# Side-chain changes in an antibody Fv directed at a bacterial monooxygenase

The binder, an antibody Fv, covers a mixed surface of loop, strand and helix on the antibiotic biosynthesis monooxygenase of Stackebrandtia albiflava. Its heavy chain lies over a threonine-rich loop and a nearby strand bearing a histidine. Its light chain rests mainly on a largely nonpolar helical patch and the loop leading into it.

Target sequence: MSVVTITRFHSDAASEELVARHTALVEATRAVNPGLASTWLGRASDDAWVGVWRWEDAAALDAARRNPPAEAPAVFGLATTTPTVEEVTITDLR

Starting design: VH: EVQLVESGGGLVQPGGSLRLSCAASGFTFSDYEMNWVRQAPGKGLEWVGFIQIKSNGETTEYSTSVKGRFTISRDNSKNTLYLQMNSLRAEDTAVYYCARYQRGGALDFWGQGTLVTVSS VL: DIQMTQSPSSLSASVGDRVTITCRASSSIYFLHWYQQKPGKAPKLLIYDASSLQSGVPSRFSGSGSGTDYTLTISSLQPEDFATYYCQQNQDQKFTFGQGTKLEIK

A model of the two together, with the target as the first chain:
């Protein structure tokens, strides 16, 4: 079953910087975890950010959580609130 | 200068309730996630919970040791953080600190704490 | 939950000594922060993000590490460094502190 993680946080960093760091994090994660399928990074409001990552299965997500790449601190070090993560099991994918 | 001042500590019986306050000054309180951390006498630091900023829904998270019994709230118009403690137990005896979230999850400023004693 | 284990639990050292305190996470973490707490006082942030020195902290303090293993070093111990030291992480949406390392000055 595919799993989606939804990460929410605030940041006062420039959008271009946050996007560049997120891109590096995605690339680093995919290099060691082929189970990372697709990713989105968007804004809910001025400083509110939402990252949506789809994983092929829970094992892929668990592997990434055990061994986060160094690029993760580069993204989340810009967060001005504790990032929250919601985990969603996909029951219908069209 | 940044200041955080906790108040409302005292002696309370098991099963009782107590409300702590943390008065903030020297910074824009409404822009910061705020945390409660406690320390039992002679023991280490234990995180209690946090409350997010208003634009992030003021959502809260709690340690498993207090979830369901403690409630964190904030009043941005008064620059004040609150901890409502219910169903108090002897193991809740501690100095309670409020602390400000800094980028990356470091707690960069702490109050001096207020002592809560839960005893018969 | 991610558990943080500090070593040693306590130590005694002399002024001028080099002191090393370690912190081990039960799984890899993004951020590790170090705090100093003197008796009767609130904790004070020393090191954030493993190695970055907080403003106003003396340069004899340094931090290093990544993944699961992190180190705080005091290069030349001073009398005012008598304190308890804590590591902390918050990757799993919950903050976790190490149990503390008490440093006593001989």
């Amino acid at each position: 079953m595919s799993v989606v993680t939804i990460t929410r946080f605030h940041s006062d960093a420039a959008s271009e910087e946050l996007v560049a760091r997120h891109t590096a994090l995605v690339e680093a994660t995919r290099a060691v975890n082929p189970g990372l399928a697709s990713t989105w990074l968007g804004r809910a409001s001025d400083d509110a950010w939402v990252g949506v990552w789809r994983w092929e299965d829970a094992a892929a997500l668990d592997a990434a959580r055990r061994n986060p790449p160094a690029e993760a601190p580069a993204v989340f070090g810009l967060a001005t609130t504790t990032p929250t993560v919601e985990e969603v099991t996909i029951t219908d994918l069209r | 200068e940044v200041q955080l001042v906790e108040s409302g500590g005292g002696l309370v019986q098991p099963g009782g309730s107590l409300r702590l306050s943390c008065a903030a000054s020297g910074f824009t309180f409404s822009d910061y996630e705020m945390n409660w951390v406690r320390q039992a006498p002679g023991k280490g630091l234990e995180w209690v919970g946090f409350i997010q900023i208003k634009s992030n829904g003021e959502t809260t998270e709690y340690s498993t040791s207090v979830k369901g019994r403690f409630t964190i709230s904030r009043d941005n118009s008064k620059n004040t953080l609150y901890l409502q403690m219910n169903s108090l137990r002897a193991e809740d005896t501690a100095v309670y600190y409020c602390a400000r979230y800094q980028r990356g999850g470091a707690l960069d400023f702490w109050g001096q704490g207020t002592l809560v004693t839960v005893s018969s | 939950d991610i558990q943080m284990t500090q070593s040693p639990s306590s130590l005694s050292a002399s002024v001028g000594d080099r002191v090393t305190i370690t912190c081990r996470a039960s799984s890899s973490i993004y951020f590790l922060h170090w705090y100093q707490q003197k008796p009767g006082k609130a904790p004070k942030l020393l090191i954030y993000d493993a190695s970055s020195l907080q403003s106003g902290v003396p340069s004899r303090f340094s931090g290093s590490g990544s993944g699961t293993d992190y180190t705080l070093t005091i290069s030349s111990l001073q009398p005012e460094d008598f304190a308890t030291y804590y590591c902390q992480q918050n990757q799993d949406q919950k903050f976790t502190f190490g149990q503390g390392t008490k440093l006593e000055i001989k």

All structures are models, and the effect of each change on binding is computed rather than measured. Binder residues carry H: for the heavy chain or L: for the light chain, and target residues have no prefix. Numbering is sequential along each chain. Each candidate is built on and compared with the current lead, initially the starting design.

## 1. H:Y101M + H:R103Y

Both changes fall in CDR-H3. H:Y101 lies along target T80, T81 and T82 and hydrogen-bonds to the T81 backbone, while H:R103 forms a salt bridge with D12 and touches L78.

The candidate ranks worse and is set aside. Its position on the target cannot be modelled reliably. Losing the tyrosine's hydrogen bond or the arginine's charge could be responsible, but the effects cannot be separated here.

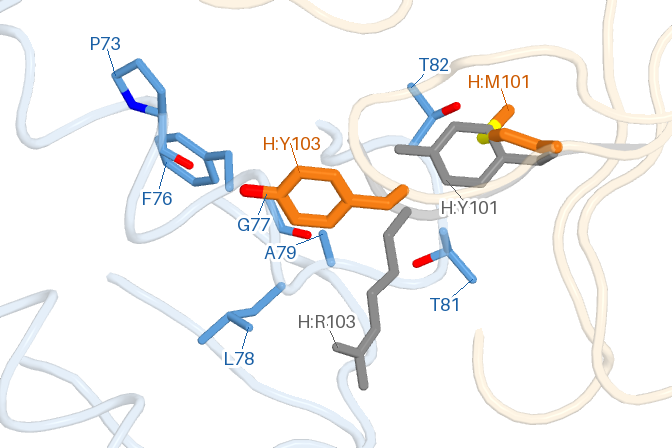
H:Y101M + H:R103Y laid onto the earlier design's pose near target L78, A79, T81 and T82, with old side chains gray, new ones orange and target residues blue. Dashes in these pictures mark polar contacts in a single prediction; only those that persist from model to model count as bonds in the text.

## 2. H:E33Y + H:Y101F

H:E33, in CDR-H1, sits against T82 and hydrogen-bonds to its backbone and side chain. Here it becomes tyrosine, while H:Y101, bonded to the T81 backbone, becomes phenylalanine.

Predicted binding is weaker, and the starting design remains the current lead. No dependable pose emerges. Both changes alter groups that bond to the threonine loop, so either may contribute.

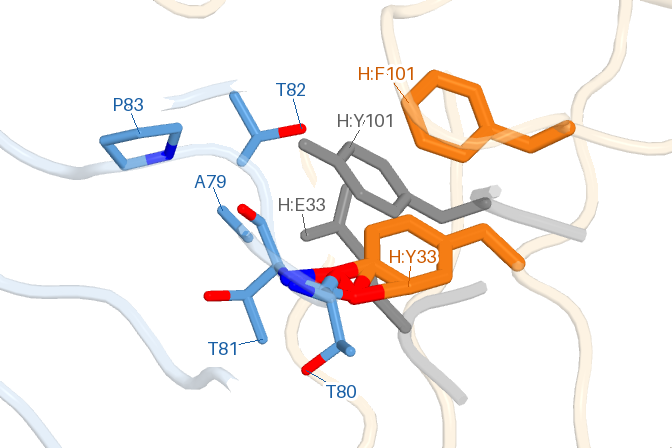
H:E33Y + H:Y101F beside the target loop from A79 to P83.

## 3. L:S28P

Proline replaces a CDR-L1 serine that rests against target P68.

The candidate ranks about the same and is not carried forward. The proline keeps the P68 contact, although L:Q93 loses its hydrogen bond to the V85 backbone. The contact with P68 apparently has no need of the serine hydroxyl.

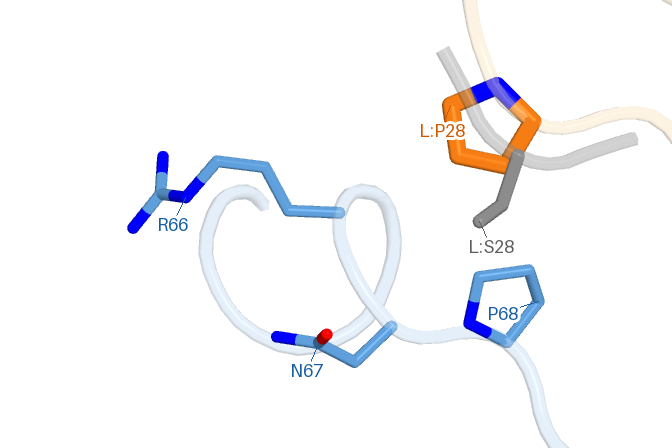
L:S28P with target R66, N67 and P68.

## 4. L:F31N

L:F31, also in CDR-L1, lays its ring against P73, F76 and G77 on the target helix. Asparagine puts a smaller, polar group there.

Predicted affinity rises, and this candidate becomes the current lead. L:N31 hydrogen-bonds to the P73 backbone, while the bond from L:Q93 to V85 is lost. A compact amide able to reach the backbone may suit this spot better than an aromatic ring, despite the nonpolar surroundings.

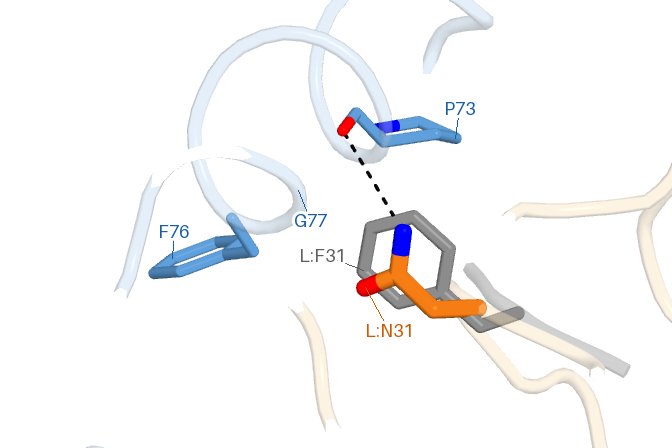
L:F31N next to target P73, F76 and G77.

## 5. H:S55D + H:N56Q

These CDR-H2 neighbours both meet the target histidine H10, H:S55 through a hydrogen bond and H:N56 through close contact.

The pair gives a better predicted binder, and both changes join the current lead. H:D55 lies against H10. H:Q56 touches H10 and T81 and hydrogen-bonds to T81 and the R8 backbone, while H:R103 gains contact with T80. The extra length of glutamine plausibly lets it bridge strand and loop, but neither change is tested alone, so the gain belongs to the pair.

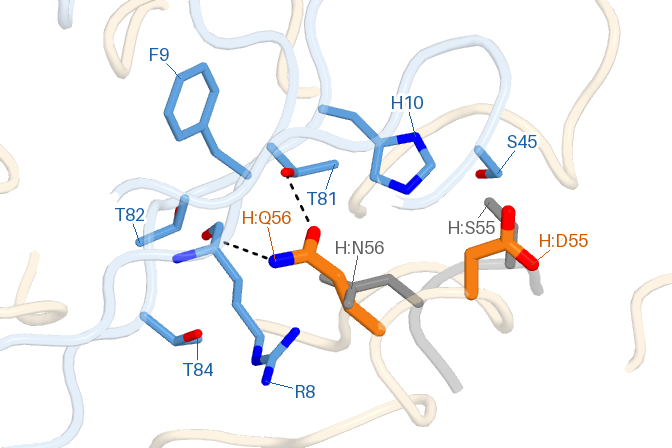
H:S55D + H:N56Q among target residues including R8, H10 and T81.

## 6. H:Y101F

This change, now made alone, removes the hydroxyl from the tyrosine that spans T80 to T82 and bonds to the T81 backbone.

The result is a poorer predicted binder, which is not kept. Phenylalanine covers the same threonines but makes no hydrogen bond, and H:R103 loses contact with T80. Because the ring contacts survive, the hydroxyl is the likely source of the tyrosine's advantage.

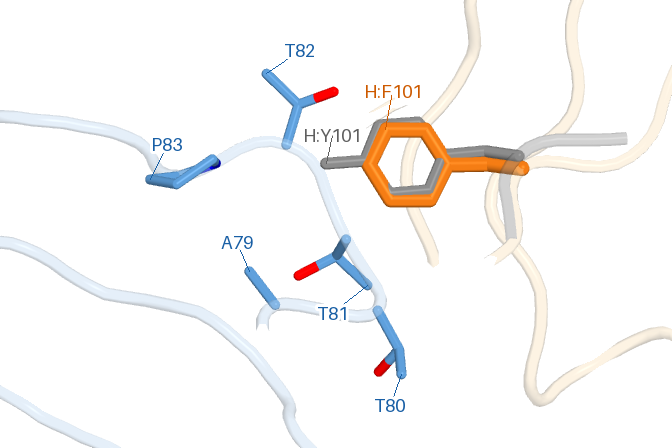
H:Y101F along target residues A79 to P83.

## 7. H:E33Q

Glutamine puts a neutral amide in place of the H:E33 carboxylate, which bonds to the backbone and side chain of T82.

Predicted affinity falls sharply, so the current lead keeps its glutamate. The model finds no convincing placement for the candidate. A carboxylate can accept hydrogen bonds from a backbone NH and a hydroxyl together, and an amide of nearly the same shape probably cannot reproduce that arrangement.

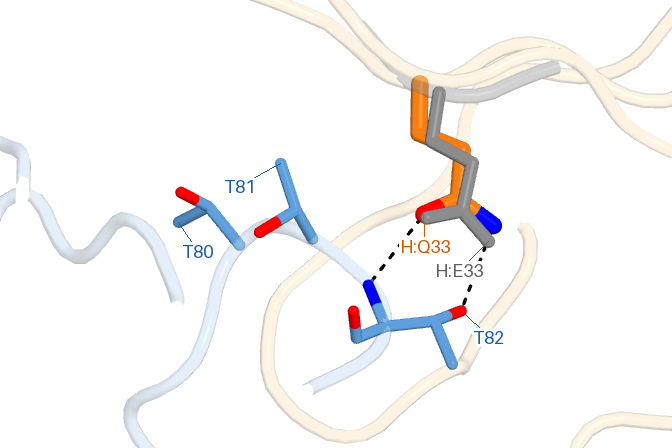
H:E33Q with target T80, T81 and T82.

## 8. H:Y101Q

The tyrosine lying across T80, T81 and T82 is exchanged for glutamine, a flexible polar residue.

The candidate ranks far worse and is dropped. Its contacts are unknown because its pose is uncertain. The ability to hydrogen-bond seems insufficient without a rigid ring to cover the loop and position the polar group.

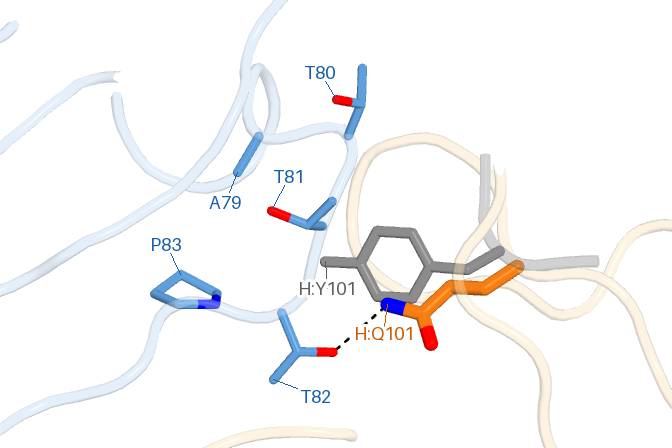
H:Y101Q and the target segment from A79 to P83.

## 9. H:Y101W

Tryptophan brings a larger ring system to the same position, where tyrosine contacts the threonines and bonds to the T81 backbone.

Predicted binding is much weaker, and H:Y101 stays. No trustworthy model of the complex results. The indole is wider than a phenol and carries its hydrogen-bond donor elsewhere, so it probably matches neither the space nor the backbone partner.

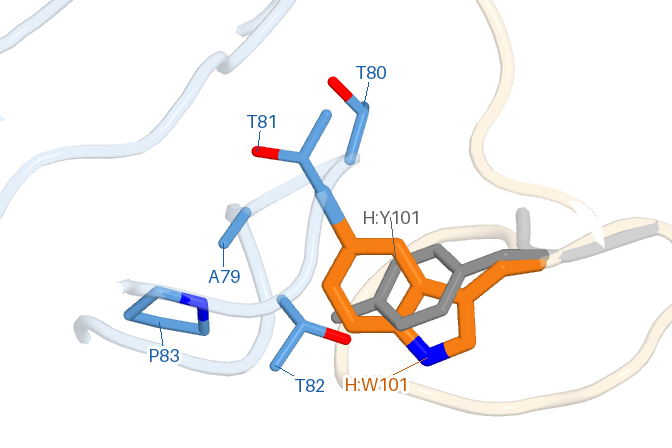
H:Y101W near target T80, T81 and T82.

## 10. H:F50T

H:F50, in CDR-H2, presses against T82. Its replacement is a short, branched threonine.

This candidate is predicted to bind worse, leaving the current lead unchanged. H:T50 makes no lasting contact with the target, and H:R103 shifts from T80 to L78. Threonine is likely too short to reach T82.

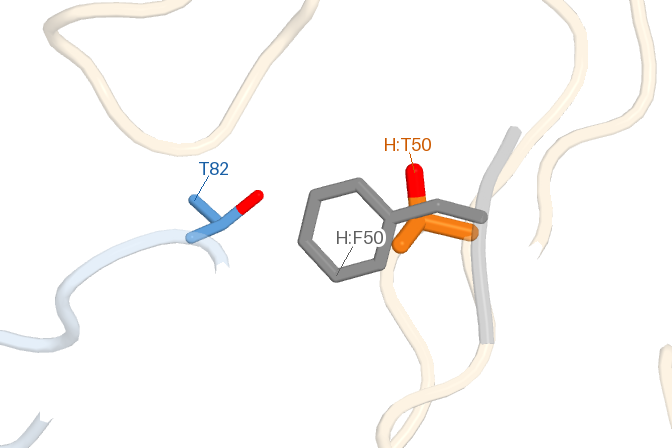
H:F50T with target T82.

## 11. L:N31W

In the model of the current lead, L:N31 only grazes P73, F76 and G77. This candidate places tryptophan there.

It is a far poorer predicted binder, and the asparagine is retained. The pose is unresolved, but since phenylalanine also ranks below asparagine, bulky rings appear to fit badly against this part of the helix.

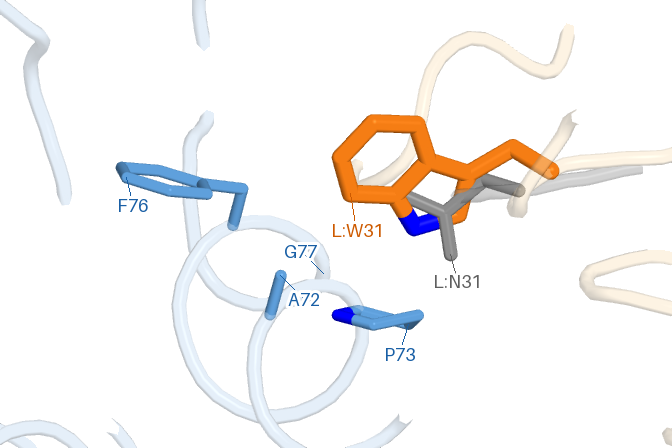
L:N31W beside target A72, P73, F76 and G77.

## 12. H:E33L

Nonpolar leucine replaces the glutamate that touches and hydrogen-bonds to T82.

Predicted affinity falls steeply, and the change is discarded. The candidate cannot be placed on the target with confidence. A leucine side chain forms no hydrogen bonds, and together with H:E33Q this result suggests that the site needs the carboxylate itself.

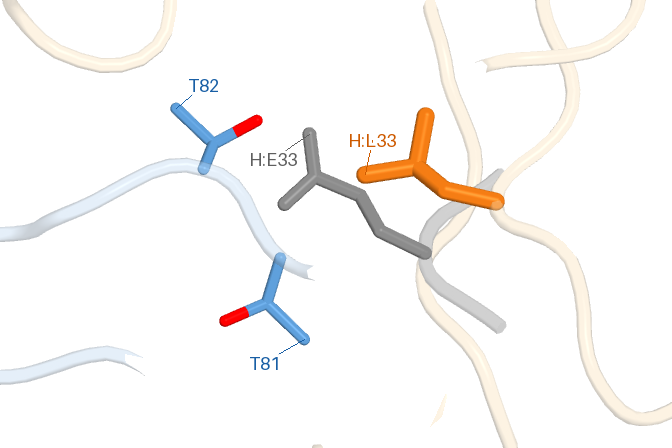
H:E33L next to target T81 and T82.

## 13. H:G104V

H:G104, in CDR-H3, forms a backbone-to-backbone hydrogen bond with A79. Valine adds a branched side chain at this point.

The candidate is predicted to bind far worse, so glycine stays. No reliable pose is available. Valine may obstruct the close approach of the backbones or disfavor a loop shape that glycine allows.

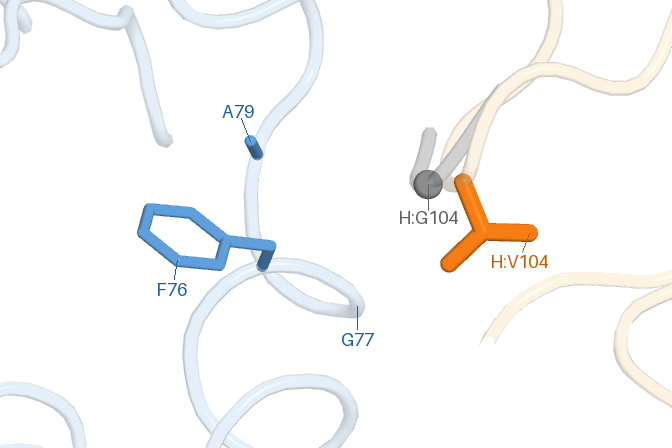
H:G104V with target F76, G77 and A79.

## 14. L:F95L

L:F95, in CDR-L3, has only marginal contact with T82. It is changed to the smaller leucine.

The candidate ranks far worse and is not adopted. L:L95 has no consistent target contact, and H:R103 no longer touches T80. These small differences do not explain so large a drop. The ring may instead support the binding loops where the heavy and light chains meet.

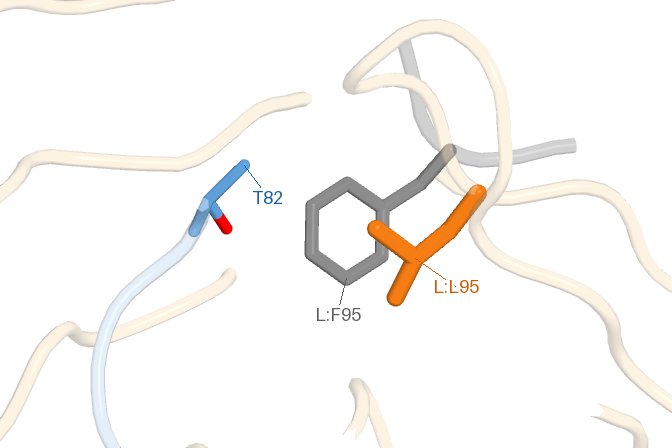
L:F95L near target T82.

## 15. H:F50L

Leucine takes the place of the CDR-H2 phenylalanine that leans on T82.

Predicted binding is essentially unchanged, and the current lead keeps H:F50. Leucine still reaches T82, though H:Q56 loses contact with H10 and L:Q93 with T82. Set beside H:F50T, this suggests that the position needs hydrophobic bulk and reach, with aromaticity optional.

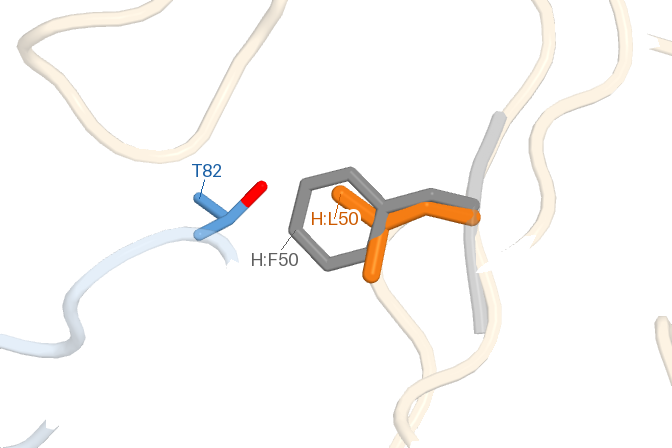
H:F50L beside target T82.

## 16. L:Q91K

L:Q91, in CDR-L3, makes no persistent contact with the target. Lysine gives it a longer, positively charged side chain.

Predicted binding is much stronger, and the candidate becomes the current lead. L:K91 hydrogen-bonds to the backbone of R65, in a target helix, and H:Y101 gains a hydrogen bond to the A79 backbone. Lysine probably reaches a carbonyl that glutamine cannot, anchoring the edge of the interface and perhaps settling the heavy chain on its loop.

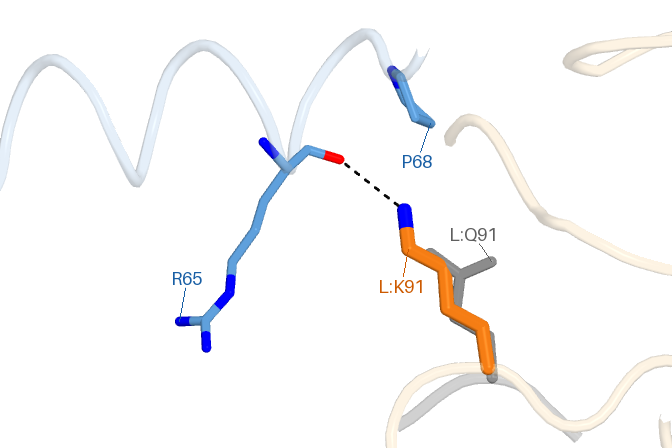
L:Q91K with target R65 and P68.

## The resulting design

The best design overall is candidate 16, which carries H:S55D + H:N56Q + L:F31N + L:Q91K. It is a far better predicted binder than the starting design, and its interface is modelled with confidence.

Final design: VH: EVQLVESGGGLVQPGGSLRLSCAASGFTFSDYEMNWVRQAPGKGLEWVGFIQIKDQGETTEYSTSVKGRFTISRDNSKNTLYLQMNSLRAEDTAVYYCARYQRGGALDFWGQGTLVTVSS VL: DIQMTQSPSSLSASVGDRVTITCRASSSIYNLHWYQQKPGKAPKLLIYDASSLQSGVPSRFSGSGSGTDYTLTISSLQPEDFATYYCQQNKDQKFTFGQGTKLEIK

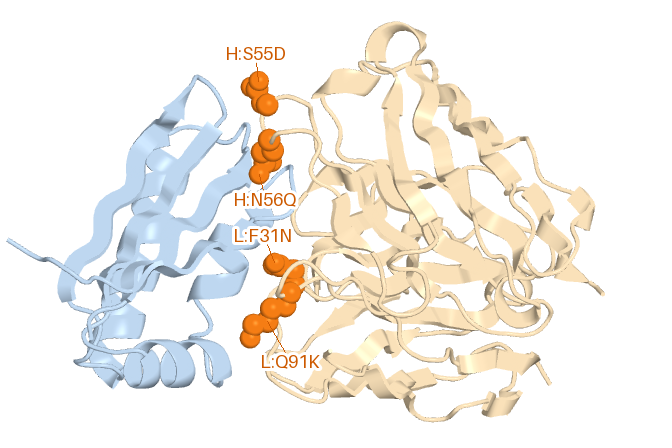
The whole final complex, with the target pale blue, the binder pale orange and side chains that differ from the start as orange spheres.

## What the predictions favor on this target

The modelled interface centres on the loop from A79 to T82, particularly its backbone. The predictions favor a carboxylate at H:E33, both ring and hydroxyl at H:Y101, and glycine at H:G104. Beside T82, whose backbone also bonds to the untested H:Q52, they favor a sizeable hydrophobic residue such as H:F50 or H:L50.

Around this core, they favor polar side chains that reach the target backbone: a long lysine at L:K91 for R65 and a compact amide at L:N31 for P73. H:D55 and H:Q56 are favored as a pair, with the aspartate bonding to H10 in the final model and the glutamine linking R8 and T81. H:R103 keeps its salt bridge with D12, and L:Y30 covers P68, A72 and F76, though neither contribution is isolated.

The changes to avoid, by these predictions, are replacements of H:E33 or H:Y101, even conservative ones, along with bulky rings at L:N31, a branched side chain at H:G104 and a short one at H:F50. L:F95 is also best left in place, although it hardly meets the target.